# Substitutions in a nanobody against the CBM6 domain of xylanase A

The target was the CBM6 domain, a carbohydrate-binding module, of endo-1,4-beta-xylanase A from Thermoclostridium stercorarium.

Target sequence: SNIQAEDYDSSYGPNLQIFSLPGGGSAIGYIENGYSTTYKNIDFGDGATSVTARVATQNATTIQVRLGSPSGTLLGTIYVGSTGSFDTYRDVSATISNTAGVKDIVLVFSGPVNVDWFVFS

The modelled site spanned strands and adjoining loops with a mixture of aromatic and polar side chains. The binder was a 122-residue nanobody (VHH).

Starting sequence: EVQLVESGGGVVQPGRSLRLSCAASGFTISYYAMHWVRQAPGKGLEWIGNIFLNGNTRYNPSLKSLVTISRDDSTNTLYLQMNSLRAEDTAIYYCARSQGGPPKDIPYFDSWGKGTLVTVSS

Structure prediction before any mutation:
Amino acid sequence: SNIQAEDYDSSYGPNLQIFSLPGGGSAIGYIENGYSTTYKNIDFGDGATSVTARVATQNATTIQVRLGSPSGTLLGTIYVGSTGSFDTYRDVSATISNTAGVKDIVLVFSGPVNVDWFVFS
Amino acid sequence: EVQLVESGGGVVQPGRSLRLSCAASGFTISYYAMHWVRQAPGKGLEWIGNIFLNGNTRYNPSLKSLVTISRDDSTNTLYLQMNSLRAEDTAIYYCARSQGGPPKDIPYFDSWGKGTLVTVSS
């Protein structure tokens, strides 16, 4: 099921904020290079090879998906093209290393991007 | 409809203080980063500072000692307090809303007010 981006267990980012979306739900944003969010005890079941994130950004950026810590094993990189604005959300997908079982996951950001949710499949 | 209306401008003597207001409608002000920006005659836009959703503030380093940004969530109003005003502070002052992006990056503002003129003149 979808993992809400604002439901992180810990984060690094002095200006990172959780904010409400006009249609309901929440997102994280005000993100700068090097910020990260950590999600503990994500259940990958028998395995996942893909990640999809719902994102909005004015300029192209990346989100790294890492195992355990911000410097942990890189599972994959989400390449986020411009969506036209920080109000225009689109789904973007990336391949990840096959990951199974219960893991802690860290998103590591390279620049500004708003994230509503993400999901492994 | 999102609207931002600045007020409180006018002619003020050097050395005096002035508080500007920005009344917001069509959205809840505490759900967005809110900014003040100014434009002096013949000059480009200058970012003054912002207040984040959680109340933290950030200021242009060149103006930090002269300005304070606050907001009143119960009246949905943003404020700019300016102290020790100088002739170079003469400008049109705008409030603006952002959602995401770098705190000082003017291209990320999605809504702007019409501005209020402050003239500092002896």

All structures and binding outcomes reported here were computed, not measured. Each trial modified the best design so far, the incumbent, and was compared with it. Residues are numbered sequentially along each chain, not by an antibody scheme.

## Trial 1: p.Leu53Thr and p.Asn54His

With p.Leu53Thr and p.Asn54His in CDR2, the binder was predicted to grip the target more loosely than the starting design. Neither molecule could be placed reliably on the target, so contacts could not explain the difference. The starting design remained the incumbent.

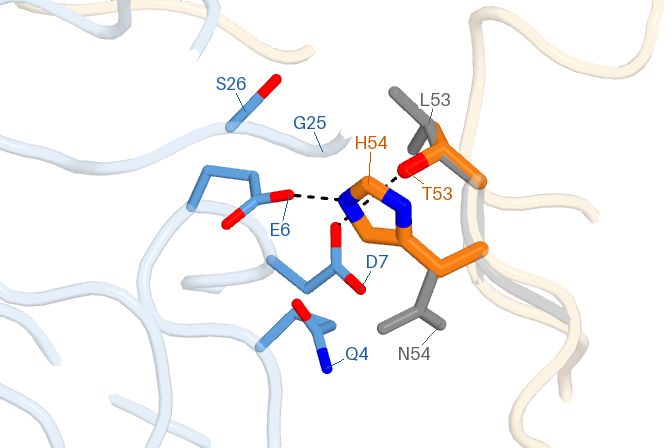
Substitutions p.Leu53Thr and p.Asn54His, with the old binder laid onto the new pose, old side chains in gray, new ones in orange, and target Gln4, Glu6, Asp7, Gly25 and Ser26 in blue. Throughout, dashed lines are the polar contacts of just the one model drawn; the description keeps to bonds found in a majority of the models.

## Trial 2: p.Gln99Pro and p.Pro107Glu

Carrying p.Gln99Pro and p.Pro107Glu in CDR3, the binder was greatly improved in predicted binding. A credible complex emerged, in which binder Pro99 rested against target Phe86 and the backbone of binder Glu107 hydrogen-bonded to target Gln58. A proline ring suits an aromatic surface, and relocating a proline may also have reshaped CDR3, but neither substitution could be credited alone. Both were carried forward.

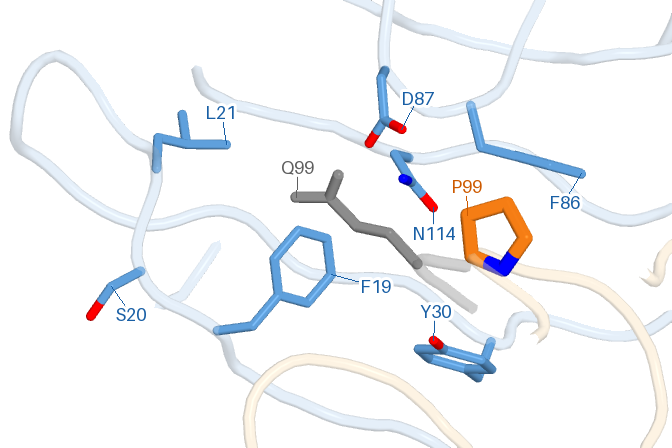
Substitution p.Gln99Pro, shown with target residues including Tyr30, Phe86, Asp87 and Asn114.

## Trial 3: p.Phe52Ser

The computed outcome for p.Phe52Ser in CDR2, relative to the incumbent, was a large loss. Binder Phe52 had lain against target Asn15, Gln17 and Tyr30, whereas the serine variant had no dependable placement. A small hydroxyl side chain probably could not replace the broad surface of the ring, and Phe52 was retained.

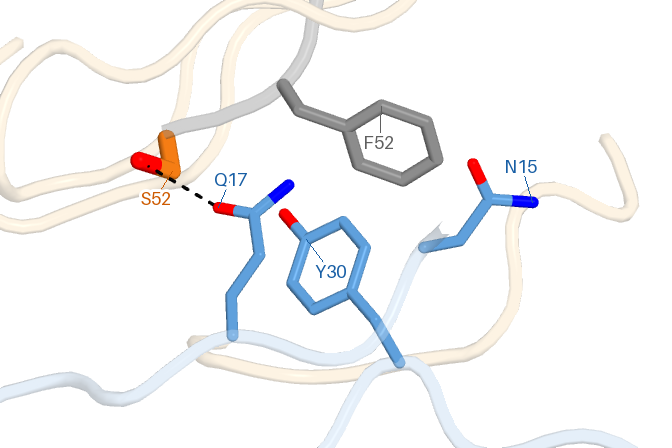
Substitution p.Phe52Ser, shown with target Asn15, Gln17 and Tyr30.

## Trial 4: p.Pro99Leu

For p.Pro99Leu in CDR3, the prediction was worse binding. Leucine traded proline's contact with target Phe86 for one with target Asp87 and made a backbone hydrogen bond to target Asn114. Despite some new packing elsewhere, the backbones of binder Asn54 and Glu107 lost their hydrogen bonds to target Gln17 and Gln58, respectively. The larger side chain may have shifted the binder on the site, and it was not kept.

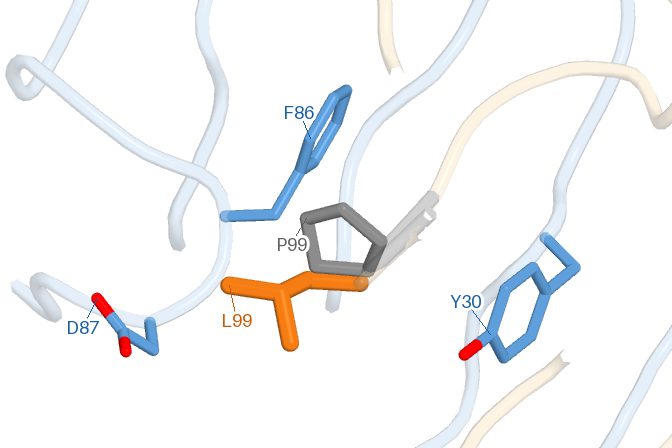
Substitution p.Pro99Leu, shown with target Tyr30, Phe86 and Asp87.

## Trial 5: p.Pro99Trp

Carrying p.Pro99Trp, the binder was expected to bind far worse than the incumbent. No reliable complex remained, which suggested that the bulky indole did not fit where proline had met target Phe86. The incumbent was unchanged.

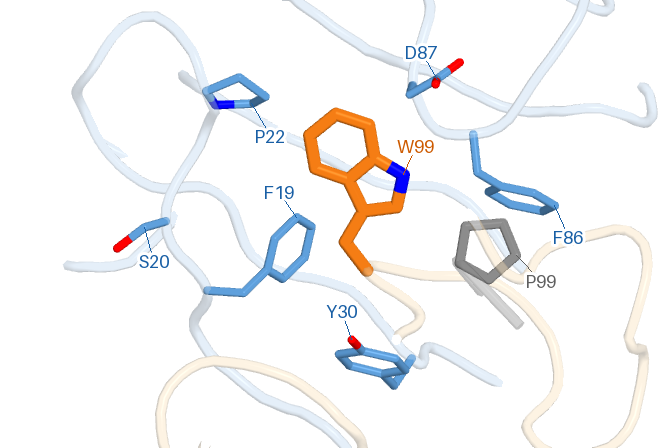
Substitution p.Pro99Trp, shown with target residues including Phe19, Tyr30, Phe86 and Asp87.

## Trial 6: p.Gly100Ile

Once p.Gly100Ile was made in CDR3, the modelled grip was far looser than the incumbent's. Binder Gly100 had only grazed target Tyr30 and Phe86, yet the variant could not be positioned with confidence. The loop may need the space or the unusual backbone angles that glycine allows, and a beta-branched residue restricts both. Glycine was retained.

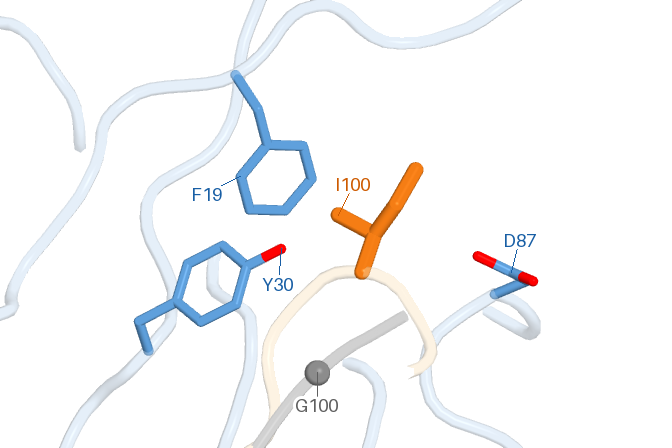
Substitution p.Gly100Ile with target Phe19, Tyr30 and Asp87, the old binder laid onto the new pose.

## Trial 7: p.Arg58Leu and p.Pro99Gln

With p.Arg58Leu in CDR2 and p.Pro99Gln in CDR3, predicted binding was impaired. Binder Arg58 had hydrogen-bonded to target Asn15 and the backbone of target Pro14; leucine, which lacks side-chain donors, merely brushed Asn15. Binder Gln99 contacted target Asp87 instead of Phe86 and bonded through its backbone to target Asn114, while the binder's backbone bonds to target Gln17 and Gln58 disappeared. Either substitution could have caused the decline, and neither was kept.

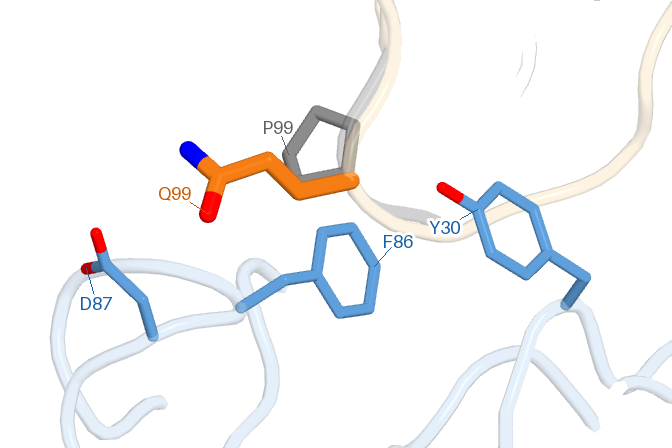
Substitution p.Pro99Gln, shown with target Tyr30, Phe86 and Asp87.

## Trial 8: p.Glu107His

The predicted outcome for p.Glu107His in CDR3 was a slight gain over the incumbent. Glutamate had hydrogen-bonded to target Gln58 through its backbone, whereas histidine did so through its side chain. An imidazole can donate or accept a hydrogen bond, which may make it a somewhat better partner for the glutamine amide. His107 was carried forward.

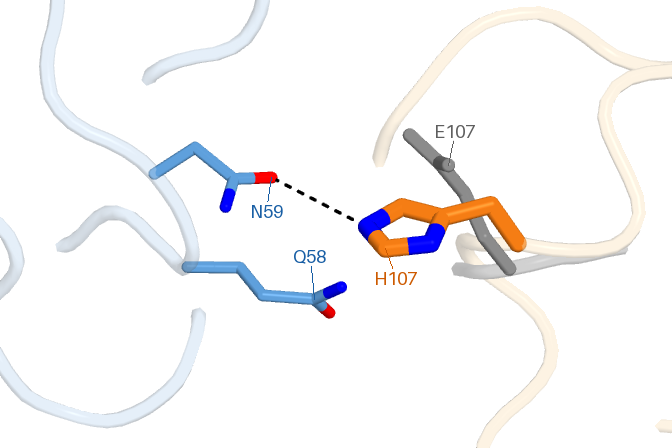
Substitution p.Glu107His, shown with target Gln58 and Asn59.

## Trial 9: p.Leu53His

For p.Leu53His in CDR2, the prediction was essentially no change in binding. Like leucine, histidine sat against target Phe19 and Tyr30. Binder Tyr31 gained contact with target Ser20 and Pro22, and binder Tyr32 with target Asp87, but hydrogen bonds to target Gln17 and Gln58 were lost, as was contact between binder Phe52 and target Asn15. These changes may have cancelled out, and the incumbent stood.

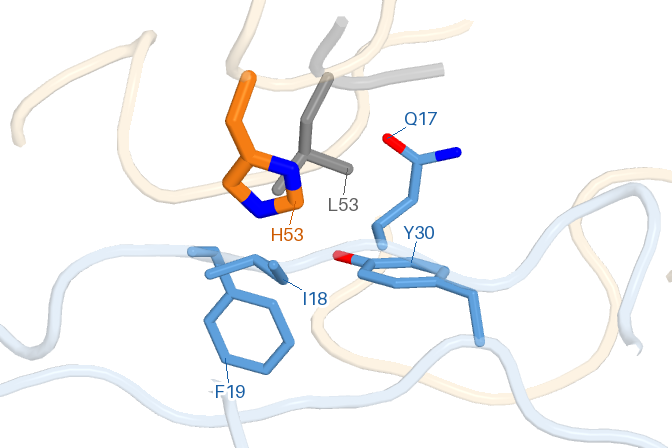
Substitution p.Leu53His, shown with target Gln17, Ile18, Phe19 and Tyr30.

## Trial 10: p.Pro99Asp

Carrying p.Pro99Asp in CDR3, the binder was predicted to bind far worse than the incumbent. Aspartate preserved contact with target Phe86 and made a backbone hydrogen bond to target Asn114, but brought a negative charge beside target Asp87. Hydrogen bonds formed between binder Gly100 and target Tyr30, while binder Pro102 left target Glu32 and binder His107 lost its bond to target Gln58. Charge repulsion, loop rearrangement or both may have been costly in this sequence background. Proline was retained.

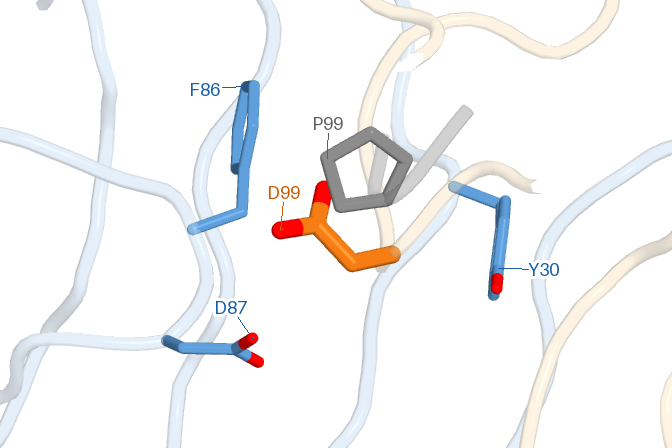
Substitution p.Pro99Asp, shown with target Tyr30, Phe86 and Asp87.

## Trial 11: p.Leu53Pro

Once p.Leu53Pro was made in CDR2, the binder was expected to grip the target more tightly than the incumbent. Proline kept leucine's contacts with target Phe19 and Tyr30 and added target Gln17. Binder Tyr31 also settled against target Ser20, Leu21 and Pro22, although binder Tyr108 parted from target Pro112. The compact, rigid ring may have let CDR1 and CDR2 sit more snugly along the target strand. Pro53 was carried forward.

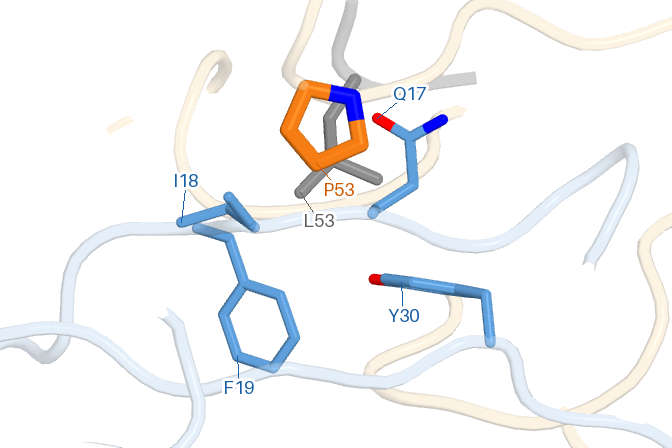
Substitution p.Leu53Pro, shown with target Gln17, Ile18, Phe19 and Tyr30.

## Trial 12: p.Ser98Lys and p.Gly101Gln

The computed outcome for p.Ser98Lys with p.Gly101Gln, both in CDR3, was a large loss. In the incumbent, the backbone of binder Ser98 hydrogen-bonded to target Tyr30, and binder Gly101 lightly touched target Tyr30, Phe86 and Pro112. The variant yielded no trustworthy complex and was set aside. Long side chains may have crowded this stretch, although their separate effects were unresolved.

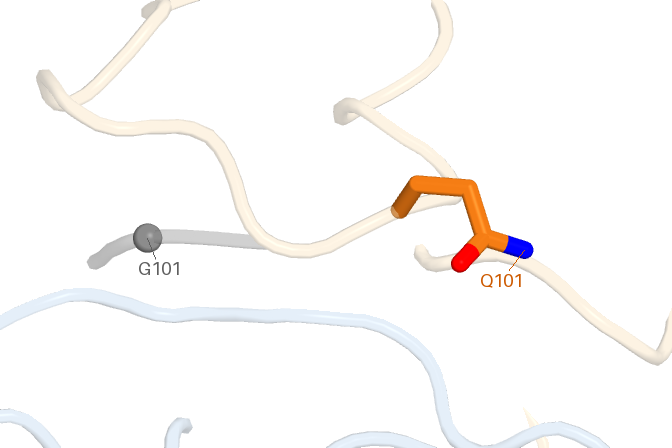
Substitution p.Gly101Gln, with the old binder laid onto the new pose and no target residue close enough to be drawn.

## Trial 13: p.Asn54Thr and p.Tyr108Thr

Carrying p.Asn54Thr in CDR2 and p.Tyr108Thr in CDR3, the binder was impaired in modelled binding. Binder Thr54 preserved asparagine's contacts with target Gln17 and added a hydrogen bond to it, while binder Thr108 still touched target Gln58 and Phe86. The contacts therefore did not explain the decline, although threonine offers less packing surface than tyrosine. Neither substitution was kept.

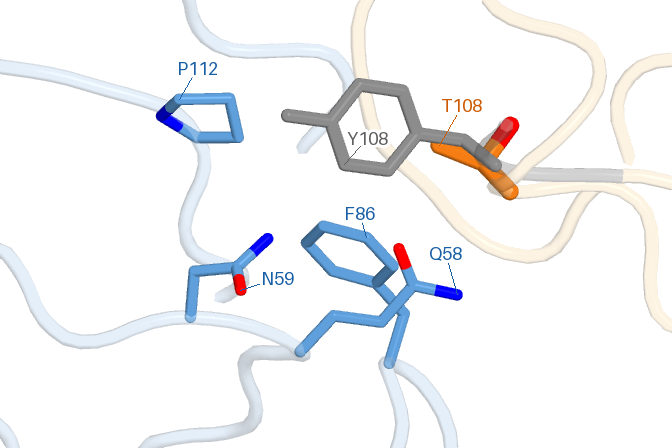
Substitution p.Tyr108Thr, shown with target Gln58, Asn59, Phe86 and Pro112.

## Trial 14: p.Pro99Asp and p.His107Glu

For p.Pro99Asp with p.His107Glu in CDR3, the prediction was about the same binding as the incumbent, which stayed in place. Binder Asp99 kept the contact with target Phe86 and the backbone bond to target Asn114 that proline now made, and again lay near the like-charged target Asp87. Binder Glu107 only skimmed target Gln58, losing histidine's backbone bond.

The contacts did not account for the contrast with trial 10. The cost of aspartate apparently depended on context, but the two variants differed at both binder positions 53 and 107, so the tolerance could not be assigned to either.

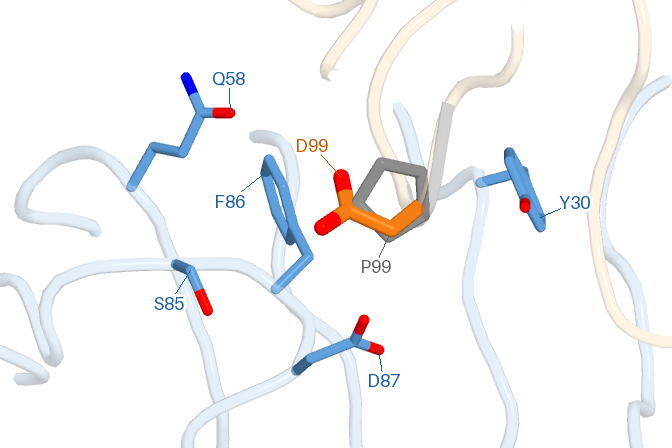
Substitution p.Pro99Asp, shown with target Tyr30, Gln58, Ser85, Phe86 and Asp87.

## Trial 15: p.Phe52Trp

Carrying p.Phe52Trp in CDR2, the binder was predicted to bind much like the incumbent. Tryptophan covered the same target residues, Asn15, Gln17 and Tyr30. Binder Tyr108 regained contact with target Pro112, while binder Arg58 lost its bond to the backbone of target Pro14. Together with the serine result, this suggested that a broad ring mattered and that extra bulk added little. Phe52 was retained.

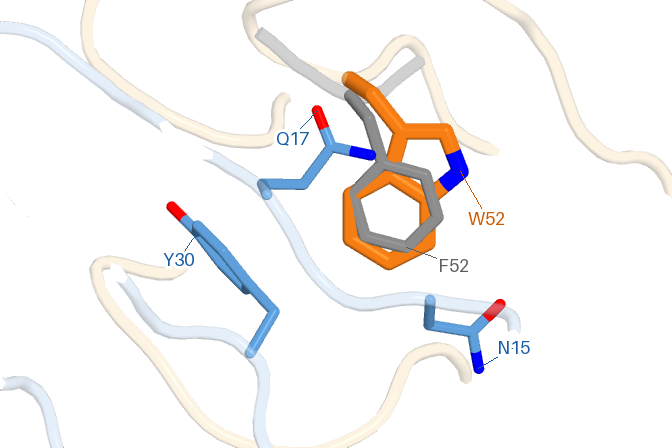
Substitution p.Phe52Trp, shown with target Asn15, Gln17 and Tyr30.

## Trial 16: p.Tyr32Leu and p.Asn54His

With p.Tyr32Leu in CDR1 and p.Asn54His in CDR2, the computed grip was looser than the incumbent's. Binder Tyr32 had leaned on and hydrogen-bonded to target Asp87; leucine, lacking a hydroxyl, only grazed target Tyr30. Binder His54 bonded to the backbone of target Ile18 in place of asparagine's contacts with target Gln17, and binder Tyr31, Phe52 and Pro53 each lost some packing. New CDR3 contacts apparently did not compensate. The effects of the two substitutions could not be separated, and neither was kept.

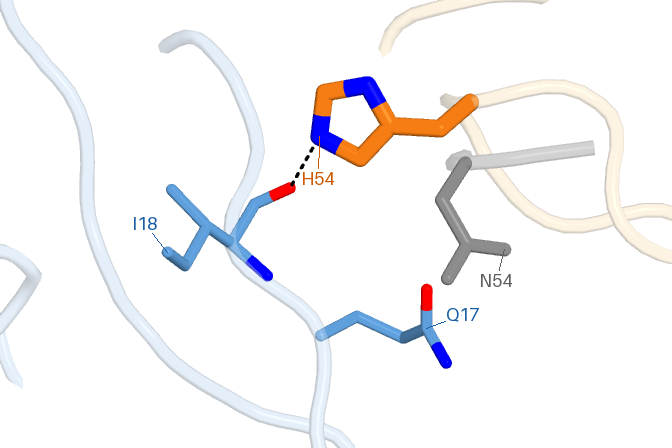
Substitution p.Asn54His, shown with target Gln17 and Ile18.

## Trial 17: p.Ser98Trp and p.Pro99Met

Carrying p.Ser98Trp and p.Pro99Met in CDR3, the binder was severely impaired in predicted binding. The original pair had engaged target Tyr30, Phe86 and Asn114, whereas the variant had no convincing position on the target and was set aside. Crowding was again plausible, from either substitution or both.

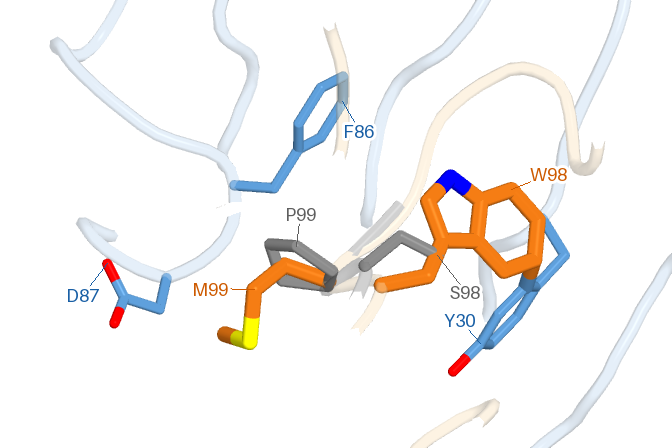
Substitutions p.Ser98Trp and p.Pro99Met, shown with target Tyr30, Phe86 and Asp87.

## Trial 18: p.Pro99Ser

The predicted outcome for p.Pro99Ser in CDR3 was roughly neutral. Serine maintained the contact with target Phe86 and the backbone bond to target Asn114, and added a hydrogen bond to target Asp87. Binder Tyr108 reached target Pro112, but binder His107 lost its backbone bond to target Gln58. A small, uncharged residue thus seemed able to stand in for proline without improving on it, and the incumbent was unchanged.

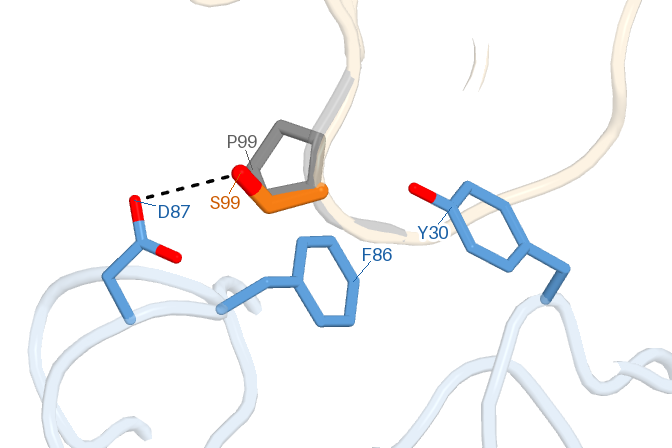
Substitution p.Pro99Ser, shown with target Tyr30, Phe86 and Asp87.

## Final design

The best design was the variant from trial 11, which differed from the start by p.Leu53Pro, p.Gln99Pro and p.Pro107His. Its predicted binding was far better than that of the start, and its interface was modelled with confidence.

Final sequence: EVQLVESGGGVVQPGRSLRLSCAASGFTISYYAMHWVRQAPGKGLEWIGNIFPNGNTRYNPSLKSLVTISRDDSTNTLYLQMNSLRAEDTAIYYCARSPGGPPKDIHYFDSWGKGTLVTVSS

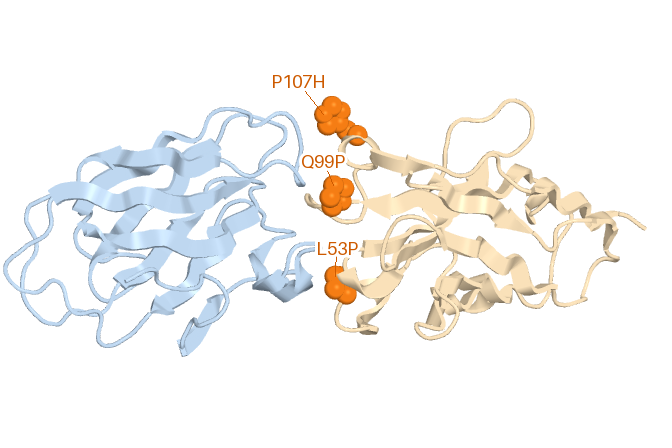
The whole final complex, with the target in pale blue, the binder in pale orange and the side chains that differ from the start as orange spheres.

## What the predictions favored for this target

Against target Asn15, Gln17, Phe19 and Tyr30, the predictions favored an aromatic residue at binder position 52, either phenylalanine or tryptophan, followed by proline at 53. Around this patch, binder Tyr31 covered target Ser20 to Pro22, and the backbones of binder Ala33 and Ser98 bonded to target Tyr30. Further polar links joined binder Asn54 to target Gln17, binder Arg58 to target Pro14 and Asn15, and binder Tyr32 and Arg97 to target Asp87, the arginine through a salt bridge.

In CDR3, the predictions favored a compact, uncharged residue at binder position 99, proline or serine, against target Phe86, with glycine next at 100. Histidine had a slight edge over glutamate at binder position 107 beside target Gln58, and binder Tyr108 lay across target Gln58 and Phe86.

The changes to avoid were loss of the ring at binder position 52 and added bulk across 98 to 101, although 98 and 101 were changed only in paired substitutions. Aspartate at 99, next to target Asp87, was a risk: very costly in one background and tolerated in another. Variants replacing binder Tyr32, Asn54, Arg58 or Tyr108 all ranked lower, which supports keeping those residues, but none of those replacements was tested alone.